# Fitting a minibinder to a bacterial four helix bundle protein

This site poses a mixed chemical problem. Its helices expose nonpolar side chains among lysines and arginines, and beside them runs a proline-rich loop. A binder must cover the greasy surface while leaving charged and backbone groups with partners or access to water.

The target was a bacterial four helix bundle protein: MKKASVITEKSYVFALKVVALARAIRKQGEYELASQLIRSGTSIGANVEEAQNGFSRADFIAKIGIALKEAAETRYWLRLLRDSQLSPKDNISQAILDVEELHRILASIVKTSREKPPPQLSILHPQLSAKRLRS

The starting design was a 63-residue minibinder: MEEIKNKIIAYMIYYLLDAMDNGEDPEDVIDKFVEEVKENGLESYFSEEEVRELMSEFWEFLQ

This is the structural model for those sequences.
């Protein structure tokens, strides 16, 4: 197992905050938005964890890209909850700052870890991957 | 099959970042990628609509 990275730790800490926030929102009677928030907010760290366990750069980039998408969705739910006054305001504002930080880190990782020049898509074609059975 | 989907996602990101580095229009690189998905028989993993939507989102996220 690789050593825990900064992004792994930060995304896990954020997931814990999301769990706590979602529980508070449920206690106020809002279940559906809390469910959306917890799914997307915990998925950031889950995808980061999967990226660390991947066997290729492509697996890593894909999982970090998915984490970026989950971070954007989480930010949307947090803003919706804040602007609808359905959550403790101070906790939501901090969570928004936290997910914006995660987004910047994830984007930077993708930009610094990319392959240059990009591999051609043809390498993924099943028949071309078999290379017509060359030995 | 999820491994191939992940690789296609990674390649979307690779193409977009290369386009950013070269100052290319995102619609042009997206059109190119859509055609390459079709040419390589990869449409069963992502439809044209899914490719366009996801690449547009990644373009915005990576700005």

The binder's first helix reached from target Ala62 to the loop around target Pro118, its second covered target Leu121, and its third lay along target Gly65, Lys69 and Val110. Each design was made from the running best and compared with it. All structures and outcomes came from computation, with nothing measured experimentally.

## Design 1: E2L

Under E2L, the predicted interface became weaker. Binder Glu2, at the start of the first helix, had formed a salt bridge with target Lys63, whereas leucine found no steady partner. Losing the charge pair probably outweighed a new contact between binder Phe61 and target Leu68.

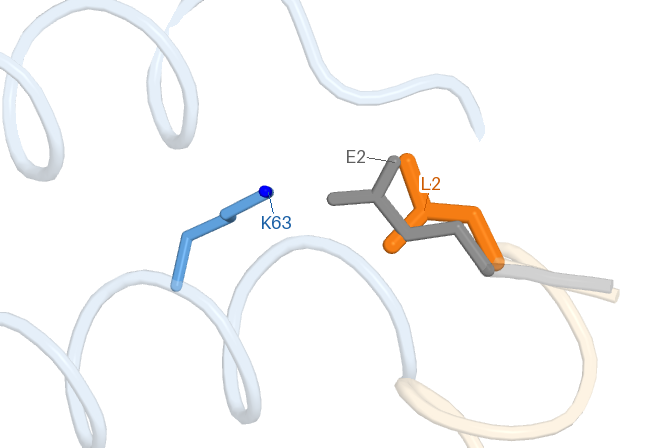
E2L beside target Lys63, with the old side chain gray, the new one orange and the target blue. Throughout, dashed lines are the polar contacts of just the one model drawn; a bond that most other predictions lack is treated as absent in the text.

## Design 2: D18S

D18S appeared unfavorable to binding in the model. Serine touched target Pro118 from the first helix, as aspartate had, but binder Tyr14 lost target Arg114 and Pro118 while contacts formed elsewhere. The cost may therefore have been indirect.

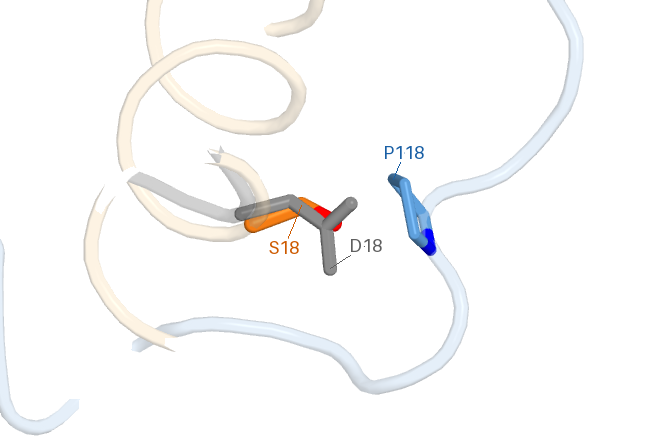
D18S beside target Pro118.

## Design 3: N6E

Per the model, N6E probably impaired recognition of the target. The new first-helix glutamate kept asparagine's contact with target Ala62 and paired with target Lys63, but binder Glu2 lost its bridge to that lysine. The change apparently just traded partners while placing negative charge near target Asp59.

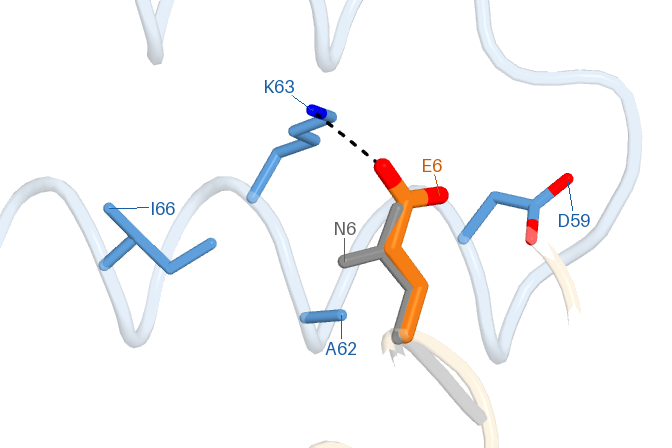
N6E among target Asp59, Ala62, Lys63 and Ile66.

## Design 4: D21E

What D21E produced was far weaker predicted binding. Binder Asp21, late in the first helix, had formed salt bridges with target Arg114 and Lys116. Glutamate keeps the charge and adds only a methylene, yet this design could not be placed reliably on the target, leaving no contacts to explain the drop.

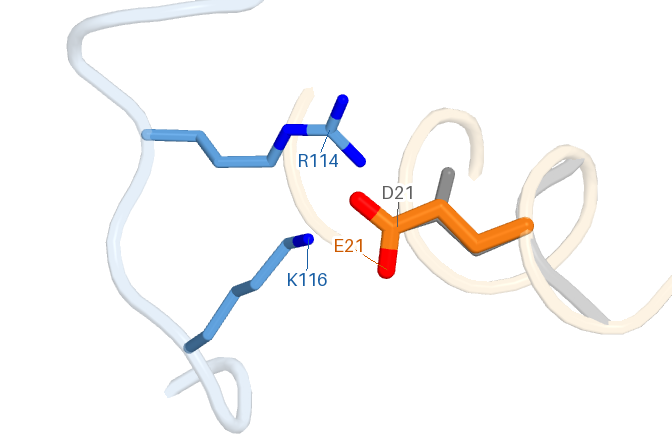
D21E laid onto the earlier design's pose, near target Arg114 and Lys116.

## Design 5: I4Y

With I4Y, the binder was predicted to be looser than the running best. Binder Ile4 had no lasting contact, while tyrosine reached from the first helix to target Leu124 and His125 and hydrogen-bonded to the Leu124 backbone. Binder Leu42 lost that same leucine, so the newcomer may have displaced useful packing. The starting design remained the running best.

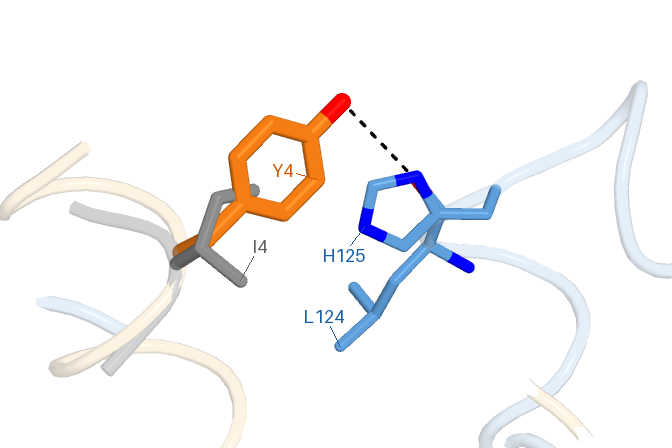
I4Y beside target Leu124 and His125.

## Design 6: F61A

Under F61A, the computed interface became stronger, and the change was carried forward. Binder Phe61, near the end of the third helix, had rested on target Lys69 and Ala72. Alanine touched target Leu68 instead and kept the backbone hydrogen bond to target His103.

Binder Glu57 and Phe58 gained packing against target Lys69, and binder Leu62 reached target Leu68, although the first helix lost some contacts. Removing the ring plausibly let the third helix settle more closely.

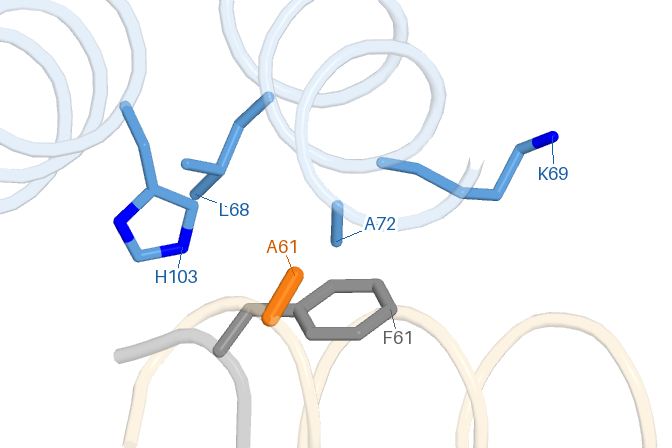
F61A among target Leu68, Lys69, Ala72 and His103.

## Design 7: A19G and A61F

Placed in the running best, A19G and A61F seemed strongly unfavorable to modelled binding. The restored ring touched target Leu68, Lys69, Ala72 and His103, but hydrogen bonds from binder Tyr15 to target Leu121 and from binder Leu17 to target Arg114 disappeared. Binder position 19 had no steady target contact either way, though glycine can destabilize a helix. The blame could not be divided between the changes.

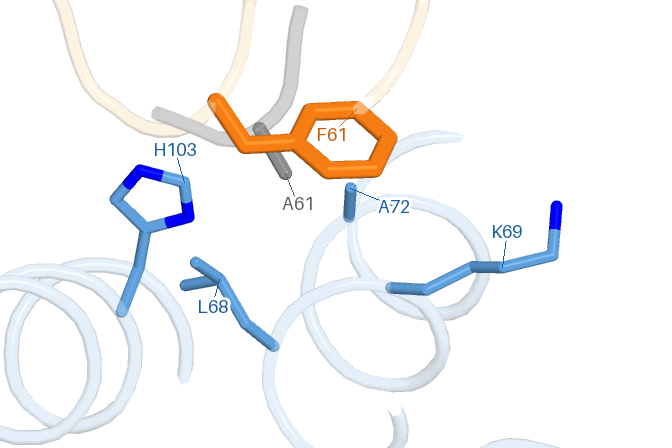
A61F among target Leu68, Lys69, Ala72 and His103.

## Design 8: L62W

Per the model, L62W probably impaired recognition severely. Tryptophan still met target Leu68, but the hydrogen bond from the binder Leu62 backbone to target Lys111 was gone. The bulky indole may have shifted the end of the third helix out of position.

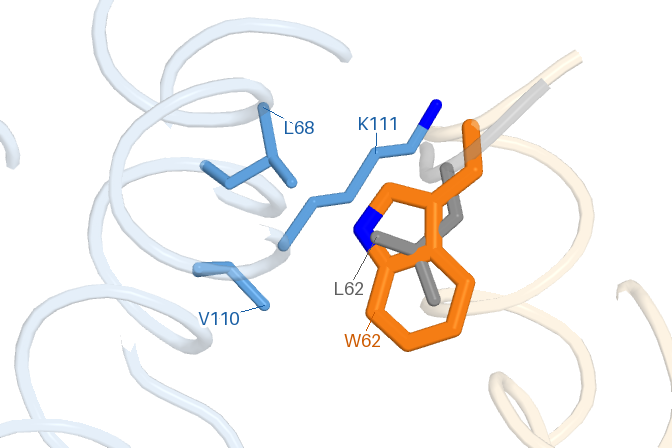
L62W near target Leu68, Val110 and Lys111.

## Design 9: A61D

A61D produced weaker computed binding. Aspartate kept target Leu68 and both touched and hydrogen-bonded to target His103, replacing alanine's backbone bond, while binder Phe58 lost target Lys69. With alanine ahead of both aspartate and phenylalanine, this position seemed to suit a small, uncharged side chain.

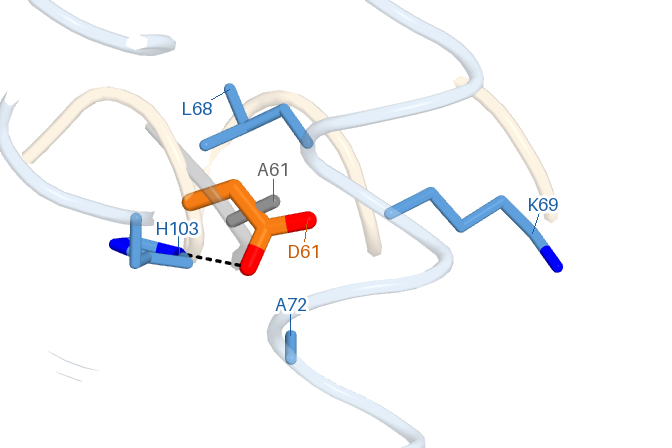
A61D among target Leu68, Lys69, Ala72 and His103.

## Design 10: G41T and L62H

With G41T and L62H, the binder was expected to be far looser than the running best. No trustworthy arrangement of the complex emerged. Binder Gly41 lay in a loop without steady target contact, while binder Leu62 had rested on target Leu68. Threonine might have strained the loop, or polar histidine spoiled the packing, but neither change was tested alone.

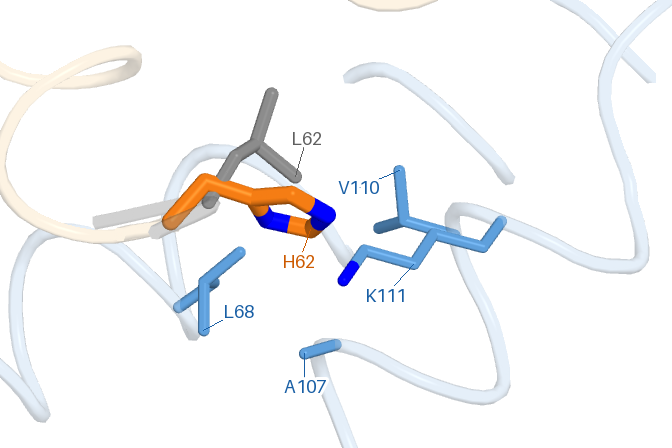
L62H laid onto the earlier design's pose, near target Leu68, Ala107, Val110 and Lys111.

## Design 11: I13N

Under I13N, the predicted interface became much weaker. Binder Ile13, midway along the first helix, had lain against target Ile61, and with asparagine the binder's placement became uncertain. Burying an amide without hydrogen-bond partners is costly, which offered a likely reason.

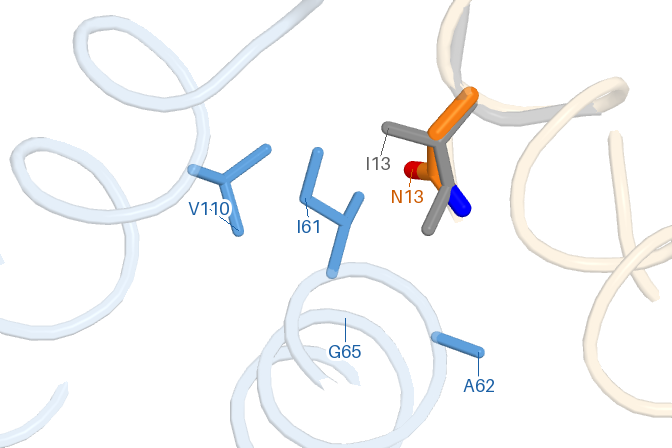
I13N laid onto the earlier design's pose, near target Ile61, Ala62, Gly65 and Val110.

## Design 12: L17F

L17F looked highly unfavorable to binding in the model. Binder Leu17, in the first helix, had touched target Arg114 and hydrogen-bonded to it through the backbone. Phenylalanine added target Val110 and Lys111 but lost that bond, suggesting that broader contact came with a poorer fit.

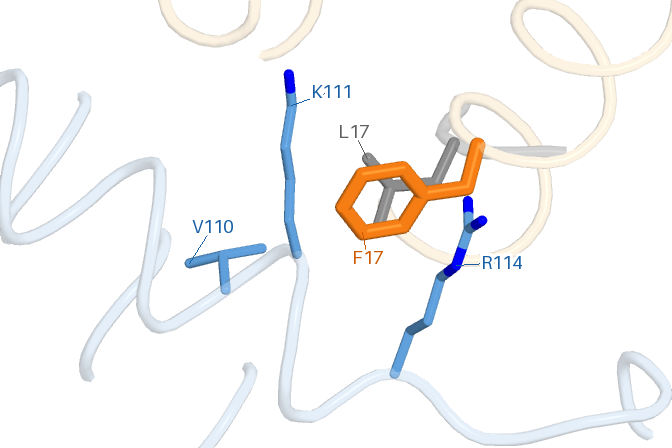
L17F beside target Val110, Lys111 and Arg114.

## Design 13: A10L

The model indicated that A10L probably did great harm to recognition. Binder Ala10 had touched target Ala58, and leucine also reached target Ile61. Farther along the first helix, however, binder Ile13 lost target Ile61 and binder Tyr14 lost target Glu115. The larger side chain may have acted as a wedge. The running best still carried only F61A.

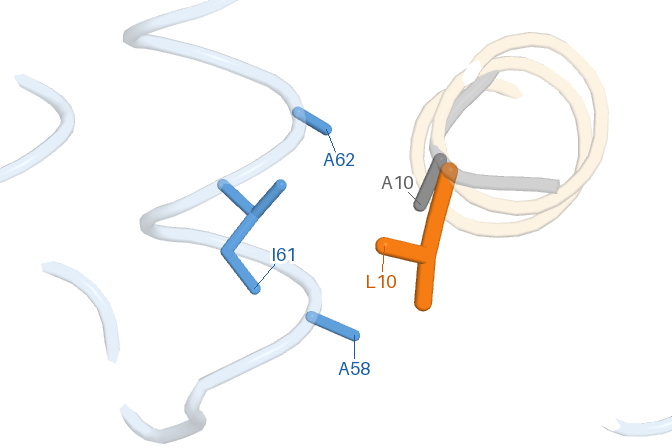
A10L against target Ala58, Ile61 and Ala62.

## Design 14: Y15R and V37L

Together, Y15R and V37L produced tighter predicted binding, and both were kept. In the first helix, arginine retained tyrosine's contact with target Pro118 but hydrogen-bonded to the target backbone at Pro119 instead of Leu121. In the second, leucine covered target Leu121 as valine had.

Binder Lys7, Ala10 and Tyr14 also gained target Ala58, Ile61 and Pro118, respectively. The first helix may have seated better, though neither change could be credited separately.

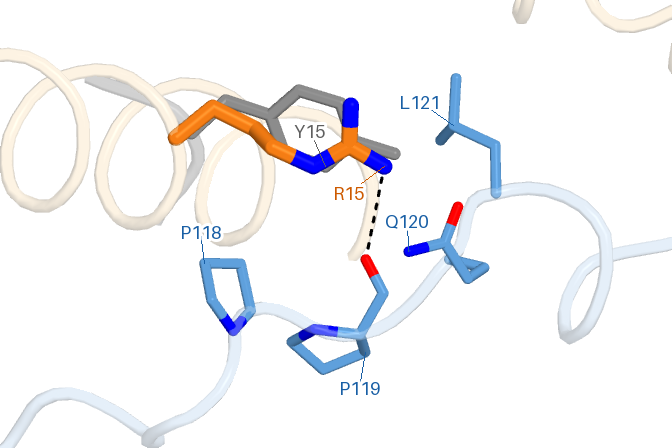
Y15R beside target Pro118, Pro119, Gln120 and Leu121.

## Design 15: D21E

With D21E, predicted binding was about on par with the running best, and the change was not kept. Here binder Asp21 paired with target Arg114 alone, and glutamate added target Lys116 without evident benefit. The same change had been very damaging in the starting design, so its effect apparently depended on the surrounding sequence.

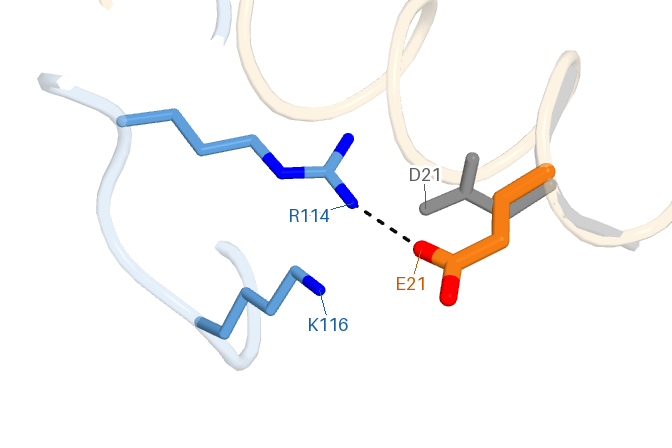
D21E beside target Arg114 and Lys116.

## Design 16: K7A

Under K7A, the modelled interface became stronger, giving a new running best. Binder Lys7, in the first helix, had touched target Ala58 and Leu124, and alanine kept only Leu124. Binder Leu62 gained target Val110 and a backbone hydrogen bond to target Lys111, and binder Asp21 settled against target Arg114, although binder Tyr14 lost target Ile61, Arg114 and Pro118. Shedding bulk, or positive charge near a basic target, may have helped.

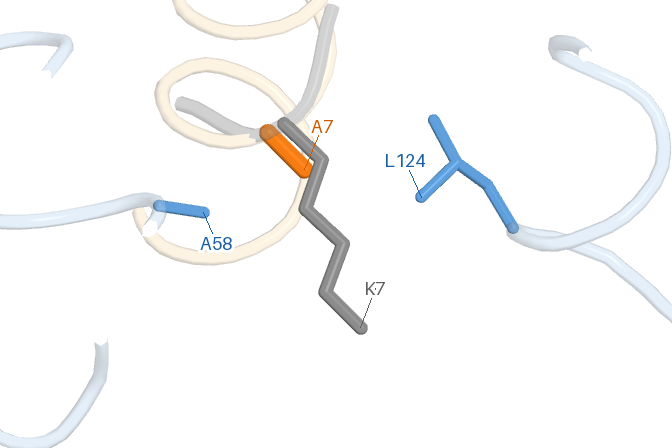
K7A near target Ala58 and Leu124.

## Design 17: F58Y

F58Y seemed sharply unfavorable to computed binding and was dropped. Binder Phe58, in the third helix, had covered target Gly65, Ile66 and Lys69. Tyrosine lost Ile66, and the recent gains at binder Asp21 and Leu62 vanished even as binder Tyr14 recovered its contacts. Glycine lets a ring approach a helix closely, so there may have been no room for the hydroxyl.

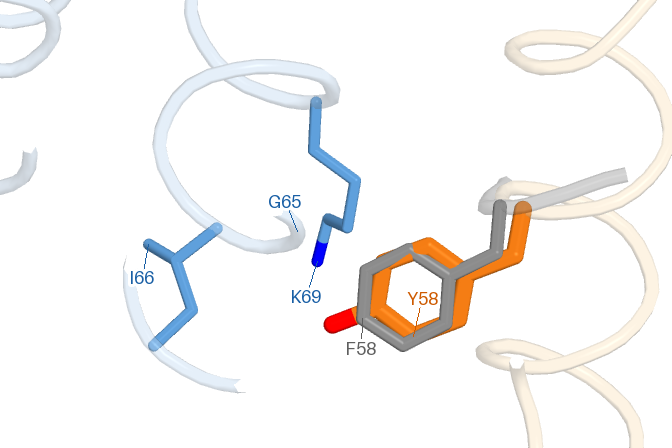
F58Y against target Gly65, Ile66 and Lys69.

## The final design: K7A, Y15R, V37L and F61A

Design 16 was the best overall, with a confidently modelled interface and far better predicted binding than the start.

Its sequence was: MEEIKNAIIAYMIYRLLDAMDNGEDPEDVIDKFVEELKENGLESYFSEEEVRELMSEFWEALQ

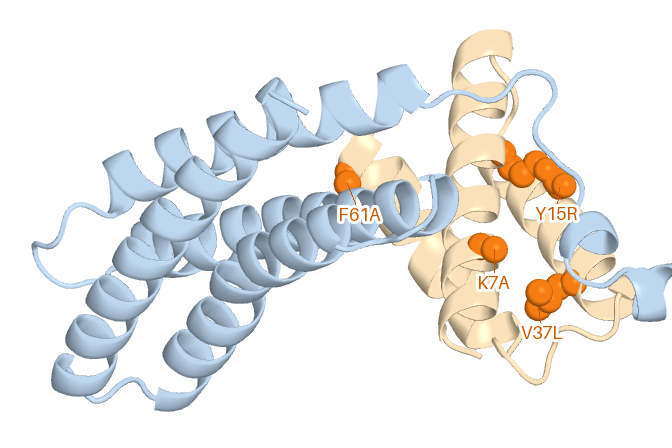
The final complex, with the target pale blue, the binder pale orange, and the side chains from K7A, Y15R, V37L and F61A as orange spheres.

## What this target wants from a binder

The predictions favored a closely fitted nonpolar center, with binder Ile13 on target Ile61, binder Phe58 over target Gly65, and binder Leu17 and Leu62 around target Val110 and Lys111. Alanine was preferred at binder positions 7, 10 and 61, where its small size probably let the helices approach the target.

At the edges, they favored acids facing basic groups: binder Glu2 by target Lys63, and binder Asp21 by target Arg114 and Lys116, with glutamate tolerated at 21 only in the later background. Along the target's proline-rich loop and Leu121, they preferred binder Asp18 and the combination of Arg15 with Leu37. Binder Tyr11, Tyr14 and Phe33 also lined this region, and binder Glu57 paired with target Lys69, but none of these was varied.

The predictions argued against extra bulk at binder positions 10, 17, 61 and 62, polar groups at 13 and 58, and an acid at 6 near target Asp59. New contacts often came at a neighbor's expense, so the favored changes were those that suited the interface as a whole.